Biochemist: What surface of the target does the binder cover?

Structural biologist: The target is a Dabb family protein from Flavobacteriales, and the 80-residue minibinder covers a helical stretch and a neighbouring strand. The structures and binding effects are all computed, so experiments might show something different.

Biochemist: The target sequence is MKKVLLLFAALTVVISCKESTNSAADFDPAFVHSVYIWLKNPDSADDREAFEASMEKFMSGTLYAKTKFLGTPPRATREIVDDTYTYNLIVTFASAEDQDSYQTEKSHLDFIKESNHLWDKIVIYDALGLPSD

The starting binder, our first running best, is MTVKEIIRKLSLKEQKEELEKSKAILNKLKIKYLGEYPNSQPGSGEVKNFKNEEERKELAKAIDIFEDISEVYEETKAAQ

Co-folded model of the target and the binder:
Amino acid sequence: MKKVLLLFAALTVVISCKESTNSAADFDPAFVHSVYIWLKNPDSADDREAFEASMEKFMSGTLYAKTKFLGTPPRATREIVDDTYTYNLIVTFASAEDQDSYQTEKSHLDFIKESNHLWDKIVIYDALGLPSD
Amino acid sequence: MTVKEIIRKLSLKEQKEELEKSKAILNKLKIKYLGEYPNSQPGSGEVKNFKNEEERKELAKAIDIFEDISEVYEETKAAQ
């Protein structure tokens, strides 16, 4: 039936429309939560897969985190650049109050339960946006 | 009796009180096991991982209790 092909085309159009809306330029600067994560076994593909699956669920489920980024370090070409971590997570909040609510949000707590046996240490840098925000 | 069964017997107000108590316990354990920084400046924080499985299980149990109470509270609130 040609209706199945039309459904795939409609889904493609919806995805394209969402992609054409460039709200990524609107970084929310109010409260920036920068997290650097060292896994216990950074060379384990199984551990990376488990961590990334749990993190993806968290990032898609959180209501309070606005801008969200998860990445890995590029190979450092300058000695001053620290590339020893496994992942960098950056999330932003509208306020410190929203960051508090995030701390006990189900998606975040589930991430802690699922993944805390995988990491060795975490380093966190919180920053408030300068008042011109 | 499970945590959820116990909480379901409470009024919405009492459920909210238990939720806040469980949140306080959870937050204390998160500080103790994941976020203890004495007088750190912004941009200088290290979260220690658990020293042993018992600490990991204690935090996981506190998470489970908080989530169970939260689920029942939201169900009761939605049924109003």

How does N27Y with E46D compare with it?

Structural biologist: It probably matches the start, which stays. In binder helix 2, Tyr27 rests against target Gln103 and Thr104, where asparagine only grazed Thr104. However, loop residue 46 leaves target Val123, and binder Val47 and Asn49 lose hydrogen bonds. The changes may cancel.

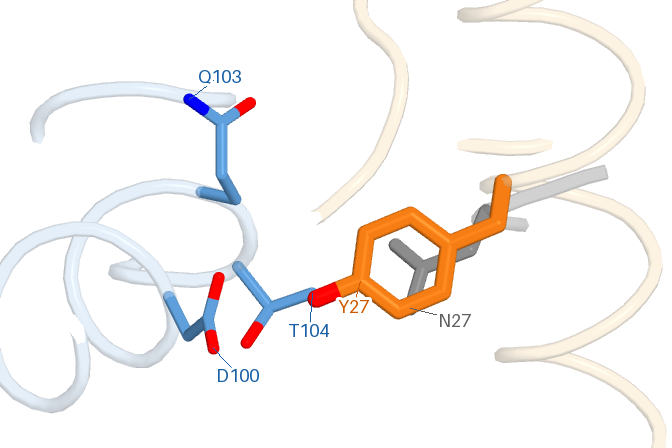
N27Y is shown near target Gln103 and Thr104, with the old side chain gray, the new one orange and target residues blue. In every panel, a dashed line is a polar contact in that particular model; the description keeps to bonds found in a majority of the models.

Biochemist: Does I63Y enhance binding?

Structural biologist: No, predicted binding falls sharply. Ile63, in binder helix 3, sits against target Leu109 and Lys113. The mutant cannot be placed reliably, perhaps because tyrosine is too bulky there.

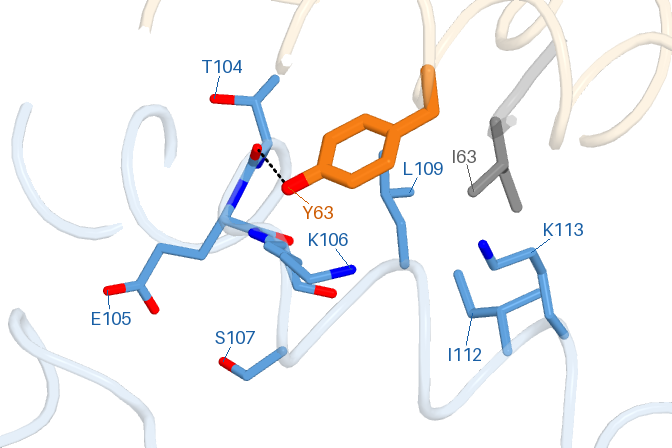
I63Y is shown with target Leu109, Ile112 and Lys113.

Biochemist: After S44L with G45L, does binding go down?

Structural biologist: No, it is predicted to stay level. Both loop leucines merely brush the target strand, and the backbone hydrogen bond from binder Gly45 to target Ile124 disappears. Neither mutation is kept.

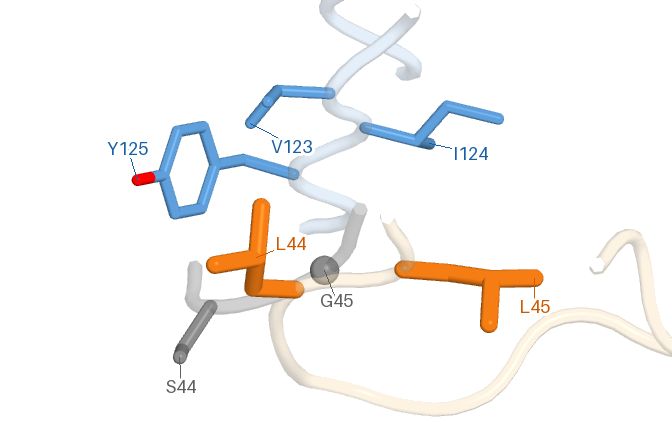
S44L and G45L are shown with target Val123, Ile124 and Tyr125.

Biochemist: How do K30R and V47T together affect the bound state?

Structural biologist: Its modelled stability is about the same, so neither is kept. Binder Arg30 hydrogen-bonds to target Gln103, as lysine did, but misses its backbone. Loop Thr47 retains valine's contacts with target Ile122 and adds a hydrogen bond, without evident benefit.

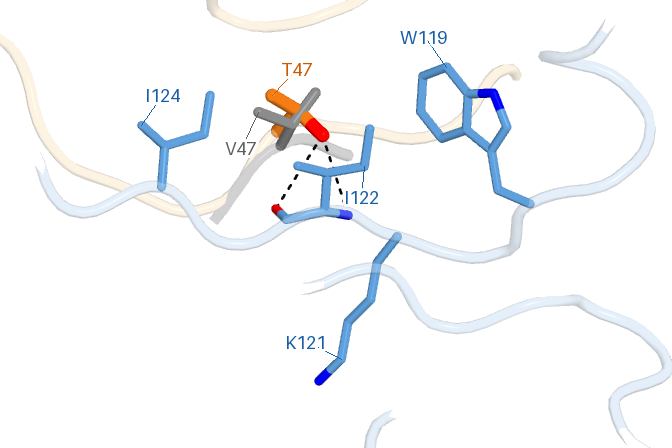
V47T is shown with target Trp119, Lys121 and Ile122.

Biochemist: True or false: P42N costs some binding.

Structural biologist: False; predicted binding is retained, and the running best stands. Binder Pro42 only skims target Asp126 and asparagine finds no lasting partner, so this loop position seems to contribute little.

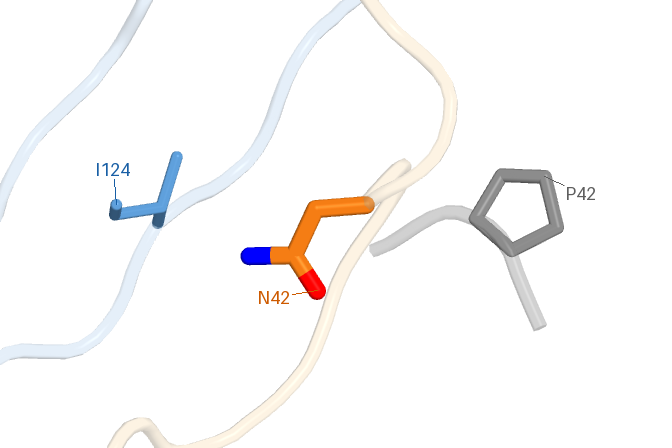
P42N is shown near target Ile124, with the old binder laid onto the new pose.

Biochemist: How does D64L compare with the running best?

Structural biologist: It probably underperforms it by far. Asp64, in binder helix 3, forms a salt bridge with target Lys113. Leucine cannot pair with that charge, which may explain why no dependable bound arrangement emerges.

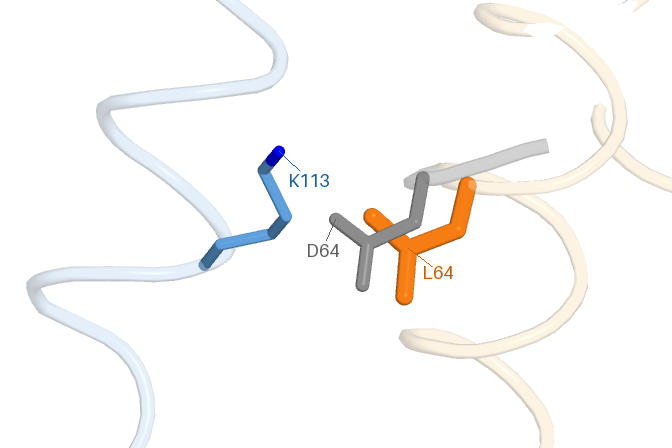
D64L is shown with target Lys113.

Biochemist: Does A60N enhance binding?

Structural biologist: Yes, predicted binding rises greatly. Like alanine, Asn60 in binder helix 3 lies against target Lys113, but its amide also hydrogen-bonds to target Asn116, as binder Arg56 now does. These gains plausibly outweigh the hydrogen bonds lost by binder Asn49. This mutant becomes the running best.

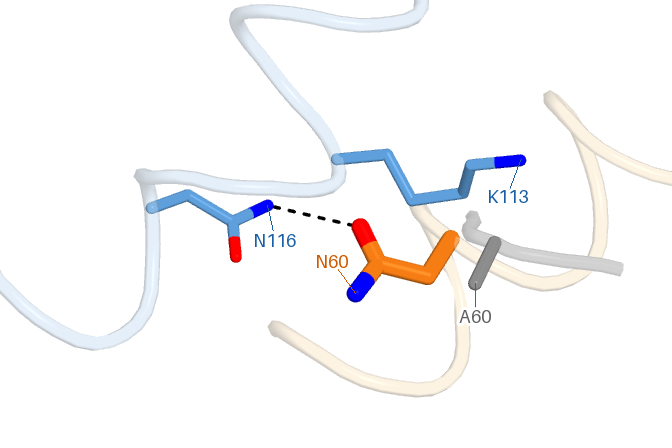
A60N is shown with target Lys113 and Asn116.

Biochemist: After I63M with E67Q, does binding go down?

Structural biologist: Yes, it is predicted to drop steeply. In binder helix 3, Met63 keeps isoleucine's partners. Gln67 hydrogen-bonds to target Asp110 and Lys113, removing a like-charge pairing with the first but also a salt bridge with the second. Either the lost charge or methionine's flexibility could be responsible.

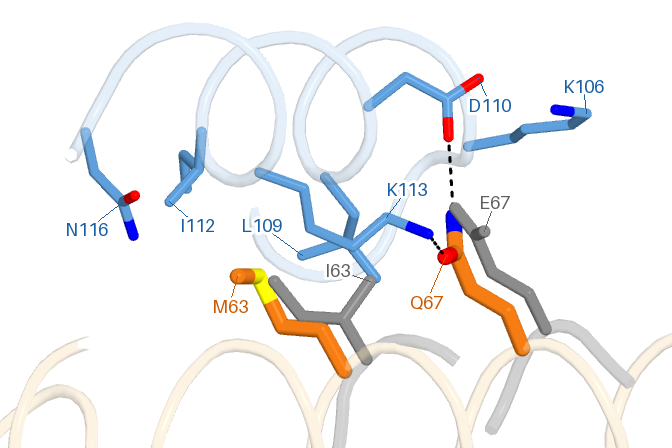
I63M and E67Q are shown with target Leu109, Asp110, Ile112 and Lys113.

Biochemist: How would you characterise the impact of G45Q on the bound state?

Structural biologist: It is predicted to be destabilised. In the running best, loop Gly45 only grazes target Lys121, and glutamine makes no consistent contact. The contacts don't explain the loss.

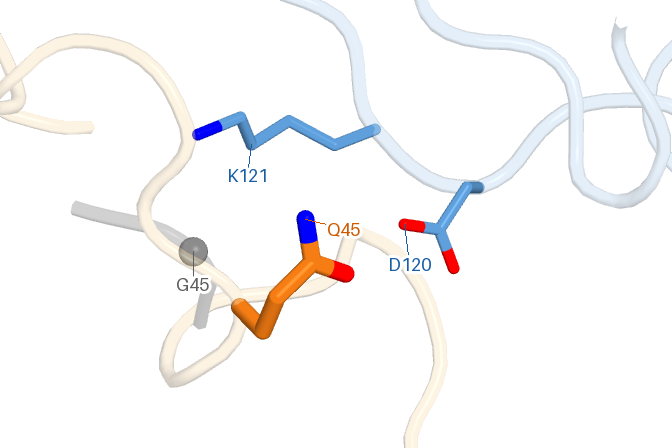
G45Q is shown with target Asp120 and Lys121.

Biochemist: True or false: N60Y with I63E costs some binding.

Structural biologist: True, much of the predicted binding is lost, and the mutant has no reliable placement. Tyrosine removes the amide that bonds to target Asn116, while glutamate puts a charge where isoleucine met target Leu109 and Ile112. Either could do the damage.

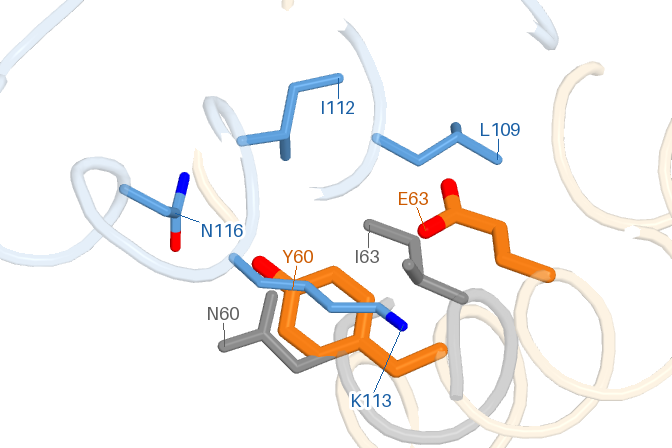
N60Y and I63E are shown with target Leu109, Ile112, Lys113 and Asn116.

Biochemist: How does R56N with E67L fare against the running best?

Structural biologist: It probably underperforms it. In binder helix 3, Asn56 still hydrogen-bonds to target Asn116 but loses arginine's packing there and against His117. Binder Leu67 meets target Lys106 and Leu109 but gives up the salt bridge. The binder also shifts, so blame is hard to assign.

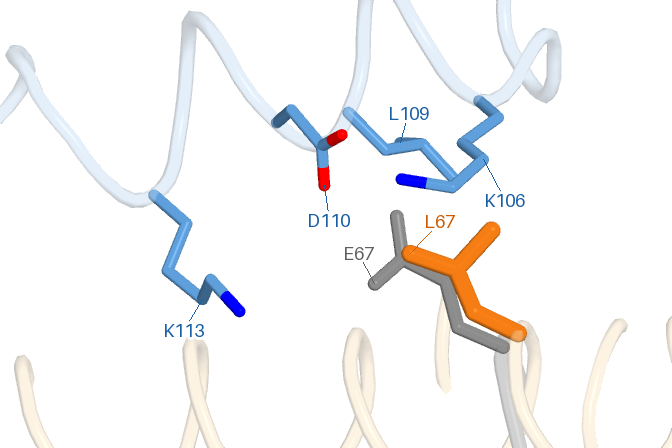
E67L is shown with target Lys106, Leu109, Asp110 and Lys113.

Biochemist: Does N49M enhance binding?

Structural biologist: No, predicted binding is essentially unaltered. Loop Asn49 leans on target Trp119, and methionine reaches Asp120 and Ile122 too. The wider contact brings no clear gain and isn't kept.

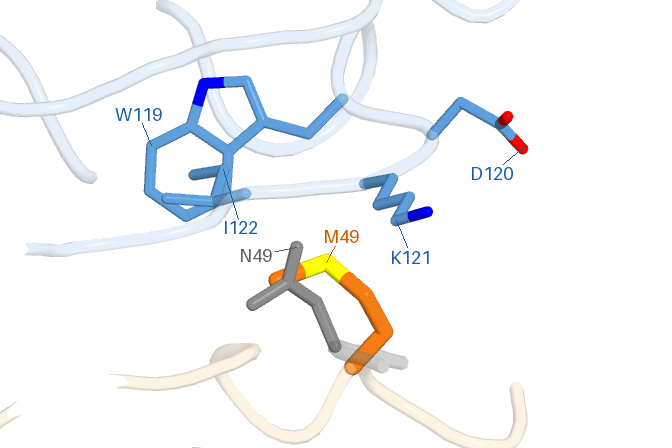
N49M is shown with target Trp119, Asp120 and Ile122.

Biochemist: After L26N, does binding go down?

Structural biologist: Yes, the predicted fall is large. Leu26, in binder helix 2, nestles against target Leu109, which asparagine hardly reaches. That suggests this spot needs a hydrophobic partner.

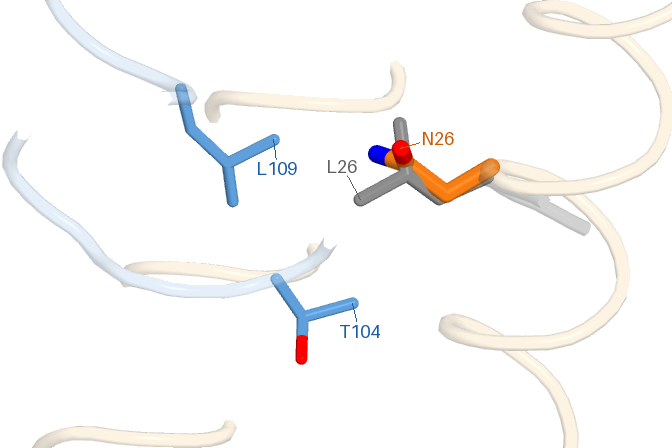
L26N is shown with target Thr104 and Leu109.

Biochemist: What do S44A and E67W together do to the bound state?

Structural biologist: They are predicted to destabilise it severely. Loop Ala44 gains contact with target Tyr125, and binder Trp67 spreads over target Glu105, Lys106 and Leu109, without the bridge to Lys113. Every mutant replacing Glu67 fares worse, suggesting its charge matters, though each carries a second mutation.

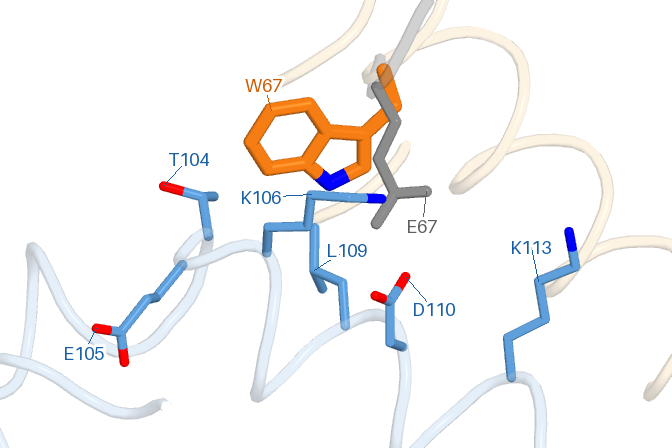
E67W is shown with target Glu105, Lys106, Leu109 and Lys113.

Biochemist: True or false: N39A with V47P costs some binding.

Structural biologist: False; it gains predicted binding and becomes the running best. Loop Asn39 had no stable partner, whereas Ala39 touches target Ala96 and Gln99, and its backbone hydrogen-bonds to Gln99 and Asp100. Binder Pro47 rests on target Val123, where valine only brushed Asp120. Binder Lys48 now pairs backbones with target Ile122, and binder Glu36 bonds to target His108, though Arg56 loses its hydrogen bond. The loop seems to settle differently, but neither mutation can take sole credit.

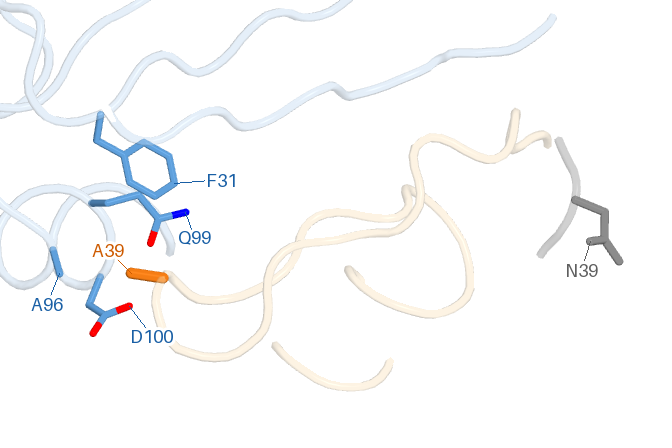
N39A is shown with target Ala96, Gln99 and Asp100, with the old binder laid onto the new pose.

Biochemist: How does F50Y compare with this running best?

Structural biologist: It probably falls far short. Loop Phe50 lies against target Asn116, while tyrosine meets Trp119 instead. Binder Leu34, Glu36 and Tyr37 all lose contacts, so accommodating the hydroxyl may disturb the wider interface.

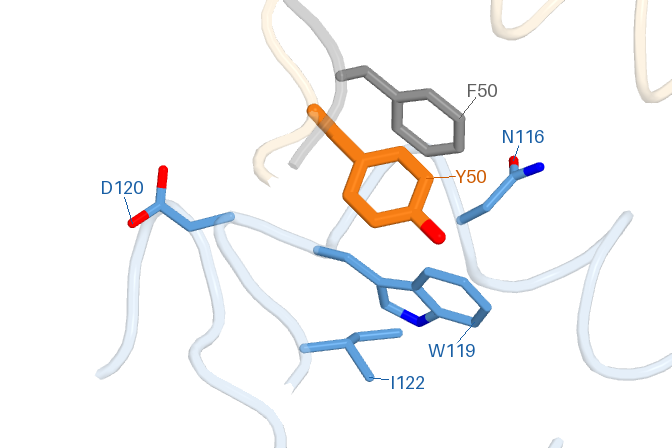
F50Y is shown with target Asn116, Trp119 and Ile122.

Biochemist: Does Y37N enhance binding?

Structural biologist: No, it reduces predicted binding. The backbone of binder Tyr37 hydrogen-bonds to target Gln99 and Gln103. Asparagine loses those bonds, and binder Ala39 lets go of Gln99. The ring may help hold the loop in position.

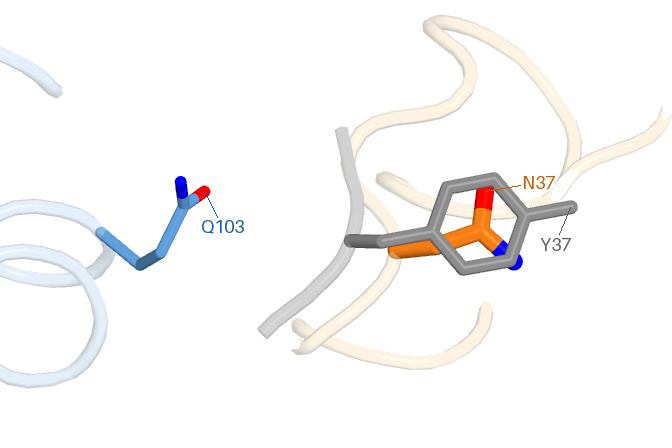
Y37N is shown with target Gln103.

Biochemist: After N27M, does binding go down?

Structural biologist: No, it is predicted to go up, making this the running best. Binder Asn27 scarcely reaches target Thr104, whereas methionine lies against Gln103, and binder Glu36 gains a hydrogen bond and packing with target His33. Tyrosine also reached Gln103 without a gain, though alongside E46D in the starting binder. A flexible nonpolar chain may fit better.

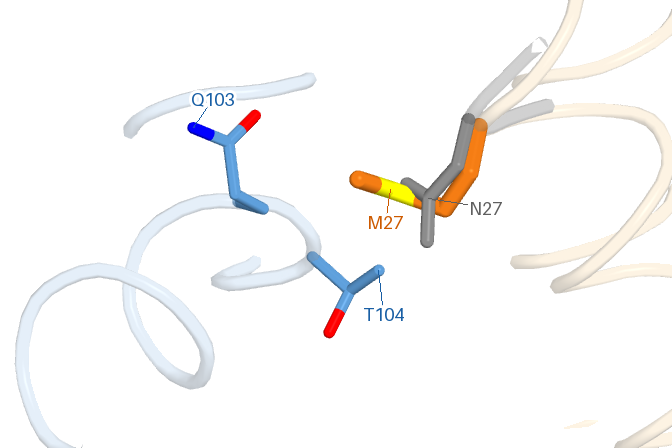
N27M is shown with target Gln103 and Thr104.

Biochemist: How would you characterise the impact of P47L on the bound state?

Structural biologist: It is strongly destabilised in the prediction. Binder Leu47 trades proline's contact with target Val123 for a backbone hydrogen bond to Ile122. Binder Glu36 loses target His33, and binder Tyr37 its bond to target Gln99. Proline's rigidity may support this loop arrangement.

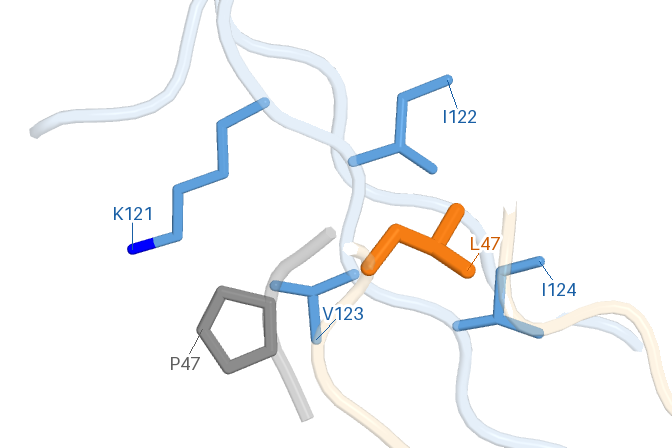
P47L is shown with target Ile122 and Val123.

Biochemist: Which design is best overall?

Structural biologist: The one carrying N27M, N39A, V47P and A60N, which is predicted to bind far better than the start. Its sequence is MTVKEIIRKLSLKEQKEELEKSKAILMKLKIKYLGEYPASQPGSGEPKNFKNEEERKELNKAIDIFEDISEVYEETKAAQ

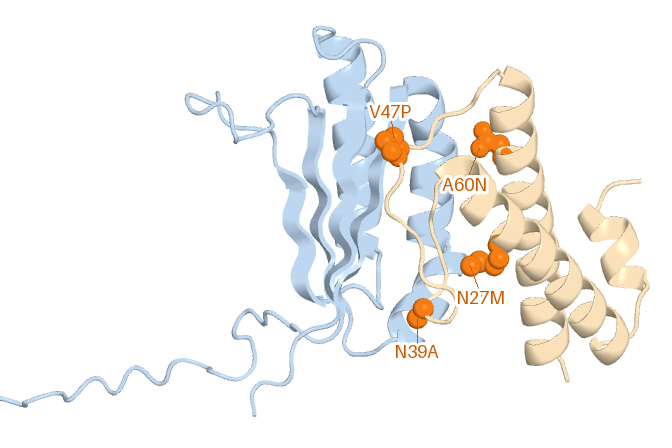
The whole final complex is shown with the target pale blue, the binder pale orange and side chains that differ from the start as orange spheres.

Biochemist: So what does this target want from a binder?

Structural biologist: The predictions favor aliphatic side chains at binder positions 26 and 63, covering target Leu109. Beside them, they favor acidic residues at 64 and probably 67 for target Lys113, asparagine at 60 for target Asn116, and methionine at 27 against target Gln103. In the binder loop, they favor Phe50, Tyr37 and the combination of Ala39 with Pro47, in an arrangement that lets the backbone hydrogen-bond to both the target's helix and its strand.

They argue against a polar residue at binder position 26, a bulky ring at 63, removing the acids, and replacing Tyr37, Gly45, Pro47 or Phe50, where even an added hydroxyl is costly. Extra contact alone, as with Met49, need not improve predicted binding.